A methionine on the target's N-terminal helix sat in the middle of this site, touched by both chains of the starting antibody Fv. The target was a transposase IS204/IS1001/IS1096/IS1165 zinc-finger domain-containing protein from Candidatus Competibacteraceae, possibly just one domain of it. Every structure and binding effect here was computed, not measured.

Target: MTENEVFEMILGIKEIQVDRVDWQDQSLHIHCSSIFEETLCPHCLKKRQVVNQTYERSFRDLPIAGKEVYVHLNQRQFYCPDCDRYFNESFSFVDPKRTMTRRYERYVYECCKASTIQKISAQEVNAH

Starting Fv: VH: EVQLQQSGPELVKPGASVKISCKASGYAITSRIVNWMKQSPEKSLEWIGEIDTRTGETTDNQKFKAKATLTVDKSSSTAYMQLKSLTSEDSAVYYCARNAMWYWGQGTSVTVSS VL: DIVLTQSPASLAVSLGQRATISCRASESLELFGFDLIQWYQQKPGQPPKVLIYANTNLFSGVPARFSGSGSGTDFSLNIHPVEEDDIAMYFCQQAHDTPYTFGGGTKLEIK

A model of the two together, with the target as the first chain:
């Protein structure tokens, strides 16, 4: 397997392919692109492929081999002629406008929850 | 979720050829690489080769290079494997798979009756 | 070609116990800091299902009672606790170099 294929497998994100991997002392920067040339308009659910503009995005993900991992990709904004609206493509691995993947957010949440439980162990905590 | 649909079972005579199709359901392909495997009646698994669905470039297992030809129809996002000069030793279940062989088709049974 | 030697060929385990399946590679499966071995479960009449990728990574939807371990050339699939649904064939597969190769398989049965 090539380096791109290995990291594509390790990331396990279905919507993307890996184009380049940059190794740094404390971090891994994985440059990706969408495997889809088109997307669905969230309002009319029709396929759209006219790209209006792109935004460079970086998402923090789970560590690999003790390094901080950053997933980089260009998020595309599409135009829907039937709705006369612009919309950004969505990704299943990250919530809108976030800079962390969902799995990394869960990891941080679990770390914060463990720390919070430890800090308040002398107090009763209601599970709600 | 991407599901792979293969063409149906084949019952053929020795010397014939068959062409097996593999199509991803839903929208565009989730990966460019389609892998092909053979599973013999004894349950052994062998990798036949892979094809890049965007370029048509293949990497073949030399064992199968004279037997199998991998192609793709980009317009339909359908991968094909042609098996030629069939013998009883080619009787097997053939699979396609995508995304580092994570997602497998249902398999295509090929029976070569002698 | 990288040869994968899987053992045992057949394994019978009591419900709730540990099953361990071994896979030995003729060459190191390490590439870019990862051991490129995958584990599959296959039930009769079904395609193989991936359980573990890159040695230790649990595939989405696979129960945590499955785990992979080992490094270099010696690898294991562990199933603990074994459940009735785990009756199947199990295969290891290397993704290090073409041609990609598979182990001979291990049949898991419940005593």
């Amino acid at each position: 397997m090539t380096e791109n294929e290995v990291f594509e497998m390790i990331l396990g994100i279905k919507e993307i392919q890996v184009d380049r991997v940059d190794w740094q002392d404390q971090s891994l920067h994985i440059h990706c692109s969408s495997i889809f040339e088109e997307t669905l308009c969230p309002h009319c659910l029709k396929k759209r492929q006219v790209v209006n503009q792109t935004y460079e995005r970086s998402f923090r993900d789970l560590p690999i081999a003790g390094k901080e991992v950053y997933v980089h990709l260009n998020q595309r904004q599409f135009y829907c002629p039937d709705c006369d609206r612009y919309f950004n493509e969505s990704f299943s691995f990250v919530d809108p406008k976030r800079t962390m993947t969902r799995r990394y957010e869960r990891y941080v949440y679990e770390c914060c929850k463990a720390s919070t439980i430890q800090k308040i162990s002398a107090q009763e905590v209601n599970a709600h | 979720e991407v599901q792979l649909q293969q063409s149906g079972p084949e019952l053929v005579k020795p010397g014939a050829s068959v062409k097996i199709s593999c199509k991803a359901s839903g929208y565009a392909i989730t990966s460019r690489i389609v892998n092909w495997m053979k599973q013999s009646p004894e349950k052994s698994l062998e990798w036949i080769g892979e094809i890049d669905t965007r370029t048509g470039e293949t990497t073949d297992n030399q064992k199968f290079k004279a037997k199998a030809t991998l192609t793709v129809d980009k317009s339909s996002s359908t991968a094909y494997m042609q098996l030629k000069s069939l013998t009883s030793e080619d009787s097997a279940v053939y699979y396609c798979a995508r995304n580092a062989m994570w997602y497998w088709g249902q398999g295509t049974s090929v029976t070569v009756s002698s | 070609d990288i040869v994968l030697t899987q053992s045992p060929a057949s394994l019978a385990v009591s419900l709730g116990q540990r099953a361990t399946i071994s896979c030995r590679a003729s060459e190191s499966l390490e590439l870019f800091g990862f051991d490129l071995i995958q584990w599959y479960q296959q039930k009769p009449g079904q395609p193989p299902k991936v359980l573990i990728y890159a040695n230790t990574n649990l595939f989405s939807g696979v129960p945590a009672r499955f785990s992979g371990s080992g490094s270099g050339t010696d690898f294991s699939l562990n199933i603990h606790p074994v459940e009735e649904d785990d009756i199947a064939m199990y295969f290891c597969q290397q993704a290090h170099d073409t041609p990609y190769t598979f182990g001979g398989g291990t049949k898991l049965e419940i005593k």

H: and L: mark heavy- and light-chain residues, numbered sequentially along each chain; unprefixed residues are the target's. Initially, H:A100, H:W102 and L:Y53 surrounded that methionine, M9, while CDR-L1 covered the start of the helix and CDR-H1 met I35 and F36. Each mutant was built on and compared with the reference, the best design so far.

H:I29Q replaced a CDR-H1 isoleucine that grazed I35. Against the reference, it lost on predicted affinity. No reliable pose emerged, so a polar amide suiting that hydrophobic neighbor poorly was only a guess.

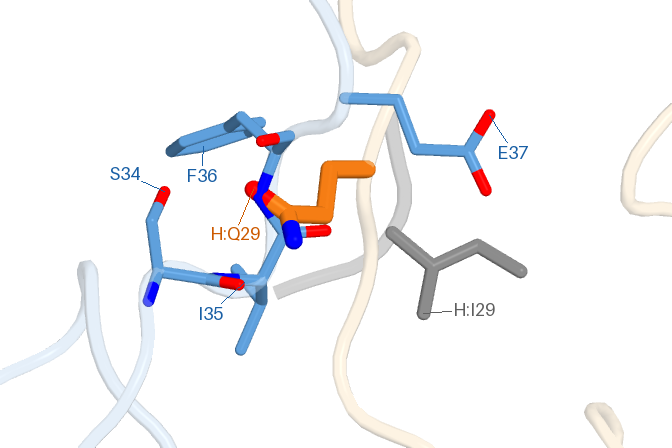
H:I29Q overlaid on the earlier pose near S34, I35, F36 and E37, with the old side chain gray, the new orange and target residues blue. In every panel, a dashed line is a polar contact in that particular model; a bond that most other predictions lack is treated as absent in the text.

H:Y27R/L:A54S changed a tyrosine lightly touching L40 and K47 and an alanine brushing M9 and I10. Predicted binding was reduced. The pose was uncertain; arginine may have repelled K47, but neither substitution was tested alone.

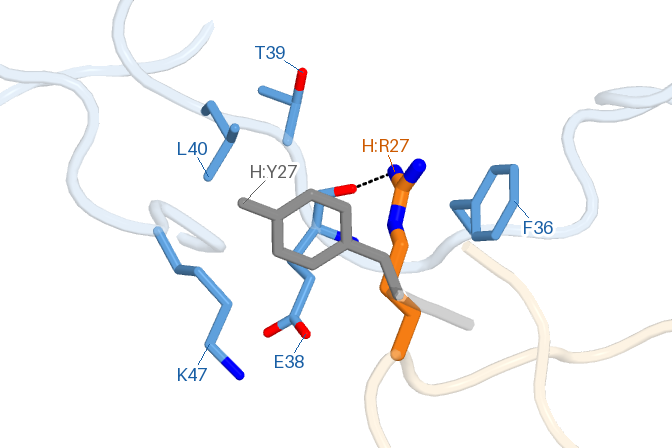
H:Y27R beside F36, E38, T39, L40 and K47.

H:M101F exchanged a CDR-H3 methionine with no stable target contact. Introducing it gave tighter predicted binding, and it became the reference. The phenylalanine made no lasting contact either, while H:R54 gained a hydrogen bond to Q17 and H:T30 left I35. The ring perhaps acted indirectly, by shaping its loop.

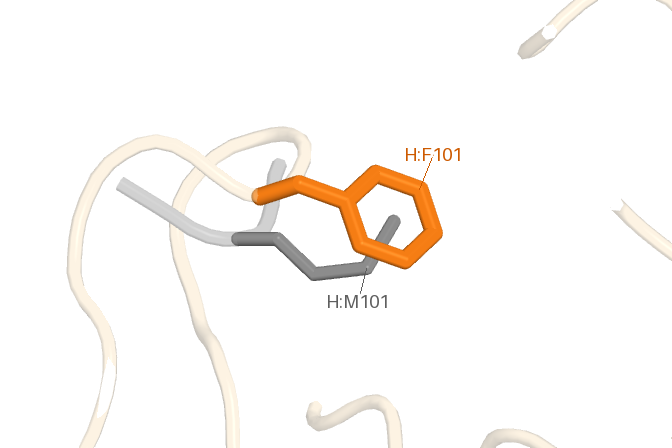
H:M101F, with no target residue close enough to draw.

H:R54E reversed the charge of the CDR-H2 arginine bonded to Q17. When it was modeled, the complex was destabilized. Glutamate found no regular partner, and L:L36 lost M1. The shorter side chain probably could not replace the Q17 bond.

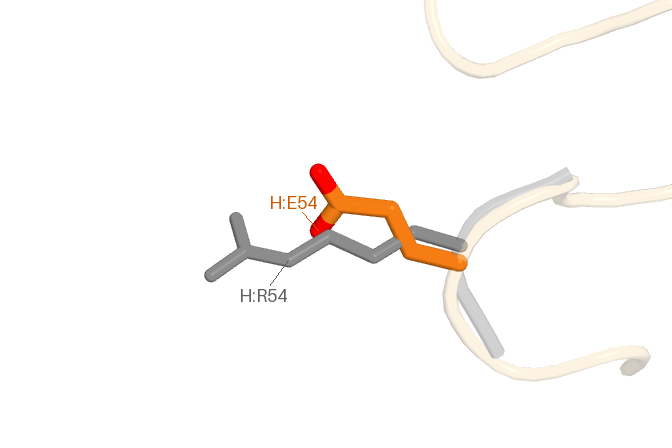
H:R54E, with the old binder overlaid on the new pose and no target residue in range.

L:L36A trimmed a CDR-L1 leucine resting against M1 and V6. It was worth a look because it severely impaired predicted binding. The mutant could not be placed confidently; presumably the leucine's nonpolar bulk had supported the helix in this pose.

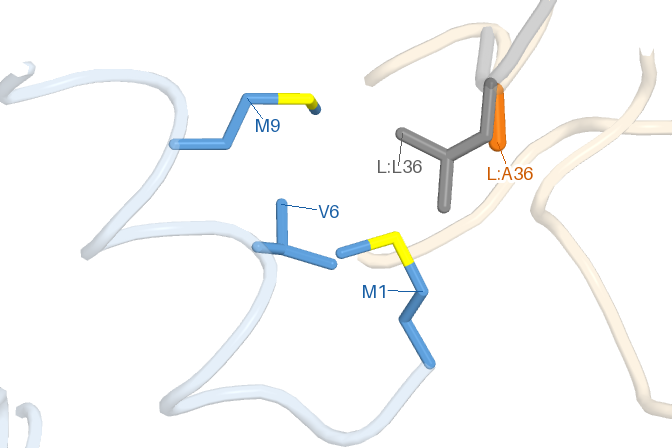
L:L36A overlaid on the earlier pose near M1, V6 and M9.

H:I33V/L:A95H altered an isoleucine skimming E5 and a CDR-L3 alanine that lay against M1 and shared a backbone hydrogen bond with it. The computed binding call was a large loss. No dependable pose resulted. Histidine may have fitted poorly beside M1, though the valine's share was unknown.

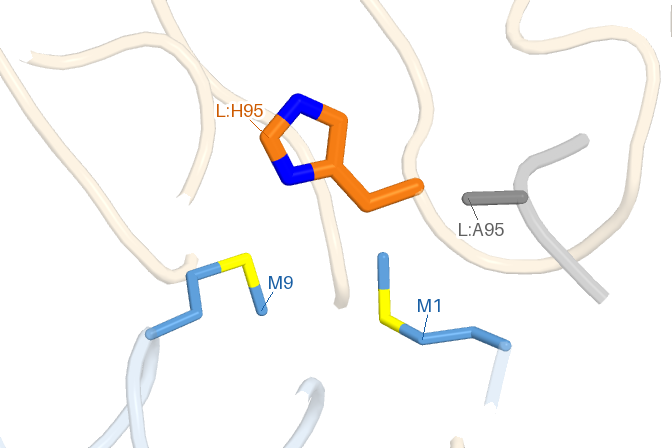
L:A95H beside M1 and M9.

L:F32L/L:A95L replaced a CDR-L1 phenylalanine lying across T2, E3 and V6, plus the same alanine at M1. This mutant won on predicted affinity by a wide margin and became the reference. The pose shifted: L:L32 nestled among F7, I10, I64 and A65, bonding backbone to backbone with A65, and L:L95 met M9. H:V2 and H:Y27 gained F36 and H:T30 bonded to the I35 backbone, while H:R54 released Q17 and H:A100 and H:W102 left M9. Branched leucine plausibly fitted a hydrophobic patch that the flat ring had not occupied, although the two substitutions were not separated.

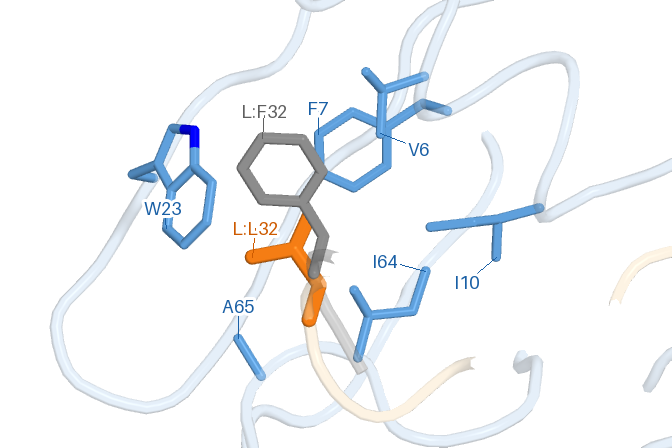
L:F32L among V6, F7, I10, W23, I64 and A65, with the old binder overlaid on the new pose.

H:T30K/L:L32F changed the threonine bonded to the I35 backbone and the leucine in that patch. Predicted binding was sharply reduced. The pose shifted again: L:F32 returned to T2, E3 and V6, and lysine lay against I35 and F36 without threonine's hydrogen bonds. Since L:L95 remained, this suggested that L:32 steered the pose, though lysine could also have contributed.

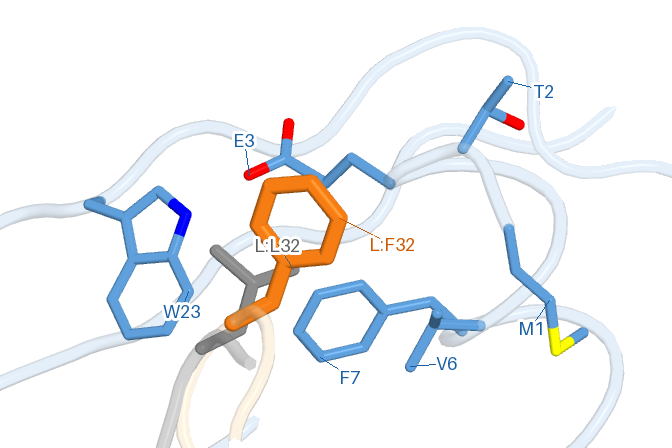
L:L32F near T2, E3, V6 and F7, with the old binder overlaid on the new pose.

H:R32N shortened a CDR-H1 arginine that only just reached Q17. Introducing it gave much looser predicted binding. Asparagine held no consistent contact, H:T30 lost its bonds to I35 and H:Y27 lost K47, although H:W102 gained E8 and I13. The arginine may have helped position the loop.

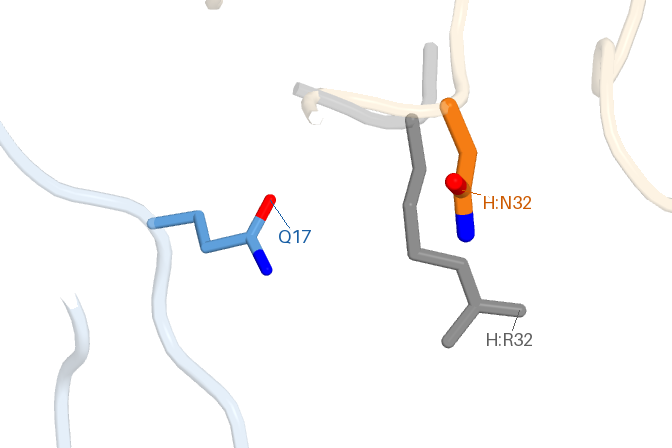
H:R32N beside Q17.

H:I33Y put a ring in place of the isoleucine now leaning on E5. In the model, the complex's stability was essentially unaffected, and the reference stayed. Tyrosine kept the E5 contact amid minor changes elsewhere, suggesting room for a larger side chain.

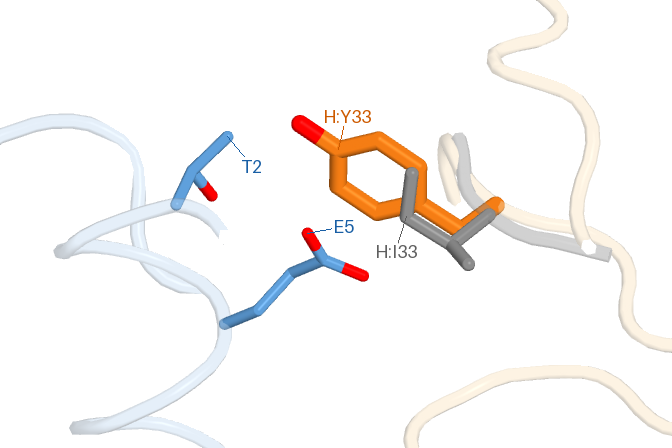
H:I33Y beside T2 and E5.

L:L95A restored alanine where leucine touched M9. It deserved attention because it improved predicted binding, and it became the reference. Alanine still reached M9, and H:F101 now joined it, perhaps using the freed space. This also pointed to L:F32L as the useful half of the earlier pair.

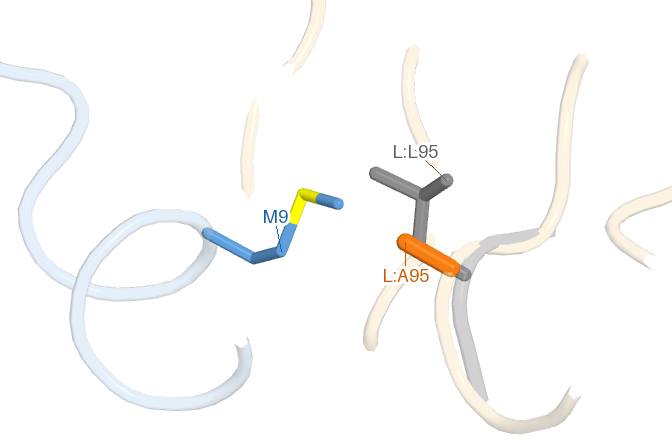
L:L95A beside M9.

H:W102R replaced the CDR-H3 tryptophan lying over G12. The computed binding call was a heavy loss. Arginine made no persistent contact, and the pose changed. Glycine leaves the backbone exposed, a surface that likely suited a broad ring better than a flexible, charged chain.

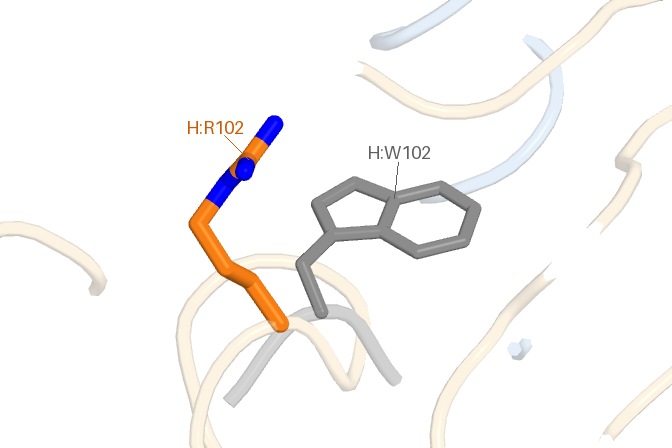
H:W102R, with the old binder overlaid on the new pose and no target residue in range.

H:T30F/L:Y53N changed a threonine that bonded to Q17 and I35 and touched E37, and a framework tyrosine that covered I10, L11 and G12 and bonded to the L11 backbone. Against the reference, it lost badly on predicted affinity. Phenylalanine merely grazed Q17 and I35, and H:Y27 lost F36 and L40. Asparagine bonded to the M9 backbone and kept G12, but gave up I10 and L11. Either disruption could have been responsible.

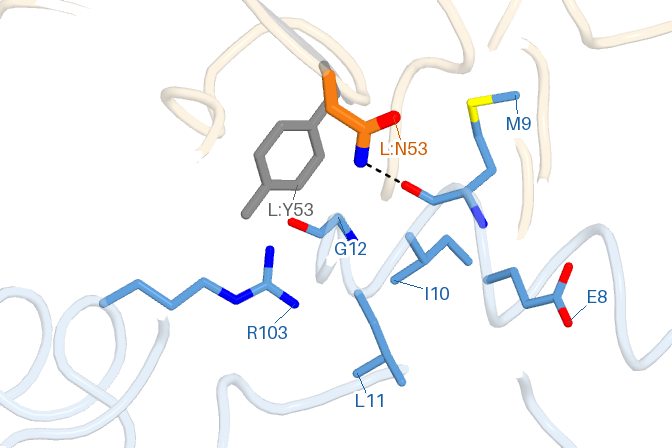
L:Y53N beside E8 through G12 and R103.

L:A95M lengthened the alanine touching M9. Predicted binding was reduced. Methionine kept that contact, but H:F101 lost M9 and L:Y53 lost I10. As with leucine, extra bulk seemed to keep H:F101 off the target.

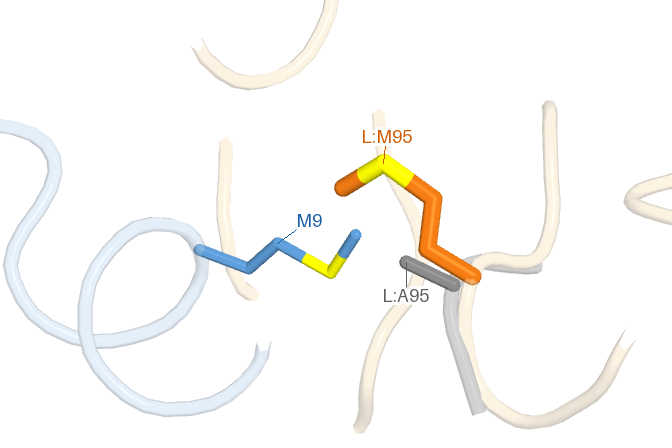
L:A95M beside M9.

L:F34I replaced a CDR-L1 phenylalanine set against I10, L62 and I64. Introducing it gave far looser predicted binding. Isoleucine kept I10 and I64 but missed L62, while L:L32 gained W23 and lost I10 and its A65 bond. Hydrophobicity alone was apparently insufficient without the ring's reach.

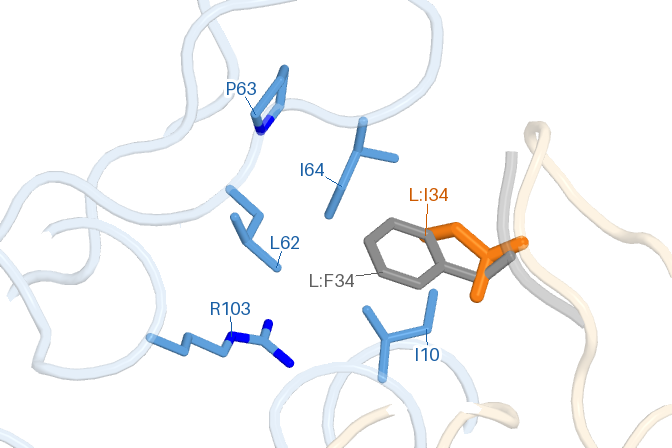
L:F34I among I10, L62, P63, I64 and R103.

H:I33N/H:A100N put amides in place of the isoleucine on E5 and the alanine on M9. When the pair was modeled, the complex was strongly destabilized. H:N33 hardly reached E5, whereas H:N100 kept M9 and bonded to the E5 backbone. H:R32 gained a salt bridge to E8, but H:G26 and H:Y27 lost K47, and H:Y27 also lost L40. The new polar contacts seemingly did not repay those losses or the cost of burying amides.

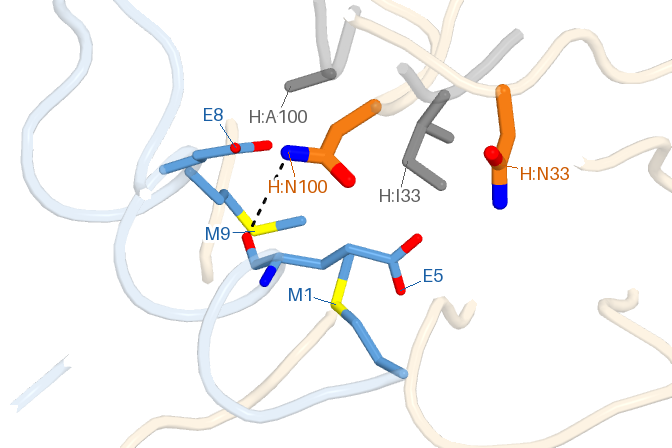
H:I33N/H:A100N near M1, E5, E8 and M9.

H:Y27H/L:Y53R exchanged two tyrosines, the first spanning F36, E38, L40 and K47, the second I10 through G12. It was notable because it greatly impaired predicted binding. Histidine retained only F36, arginine touched M9 instead, and L:L32 lost A65. Both sites probably preferred a large aromatic face, though their shares could not be separated.

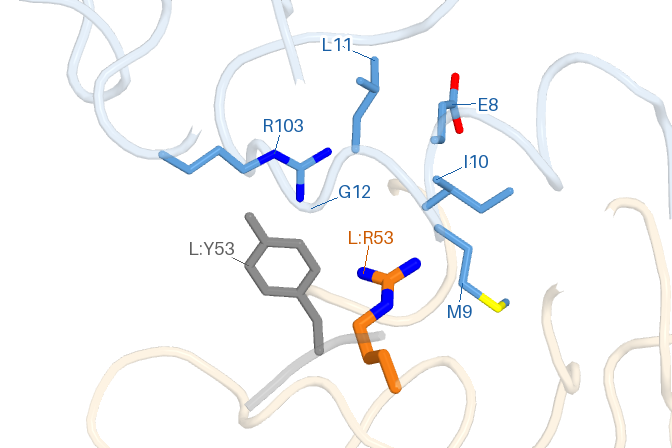
L:Y53R beside E8 through G12 and R103.

The best design overall carried H:M101F and L:F32L, with L:95 back at alanine. It was predicted to bind far better than the start, with a confidently modeled interface.

Final Fv: VH: EVQLQQSGPELVKPGASVKISCKASGYAITSRIVNWMKQSPEKSLEWIGEIDTRTGETTDNQKFKAKATLTVDKSSSTAYMQLKSLTSEDSAVYYCARNAFWYWGQGTSVTVSS VL: DIVLTQSPASLAVSLGQRATISCRASESLELLGFDLIQWYQQKPGQPPKVLIYANTNLFSGVPARFSGSGSGTDFSLNIHPVEEDDIAMYFCQQAHDTPYTFGGGTKLEIK

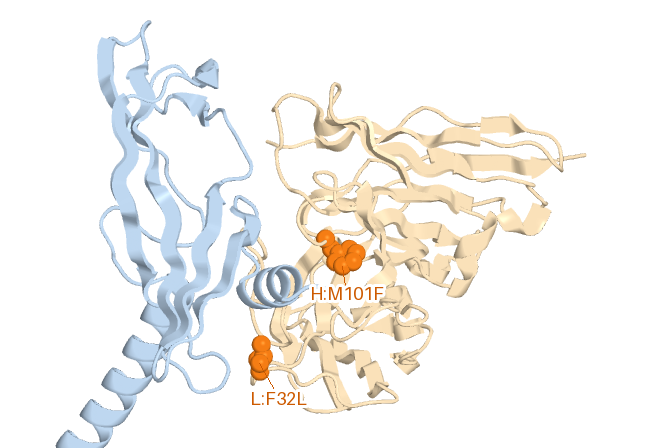
The final complex, with the target pale blue, the binder pale orange and the H:M101F and L:F32L side chains as orange spheres.

For this target, the predictions favored well-fitted hydrophobic side chains around the helix: leucine at L:32 against F7, I10, I64 and A65, phenylalanine at L:34 reaching L62, and tryptophan at H:102 over G12. At M9, they favored a small alanine at L:95 together with phenylalanine at H:101. Paired substitutions suggested, less firmly, keeping tyrosines at H:27 and L:53, alanine at H:100, and threonine at H:30 for its bonds to the I35 backbone. H:33 accepted isoleucine or tyrosine.

The predictions disfavored bulk at L:95, polar or charged replacements at the nonpolar contacts and, in the early pose, trimming L:L36 or reversing the charge of H:R54. They also argued against treating lightly contacting residues such as H:I29 and H:R32 as free to change.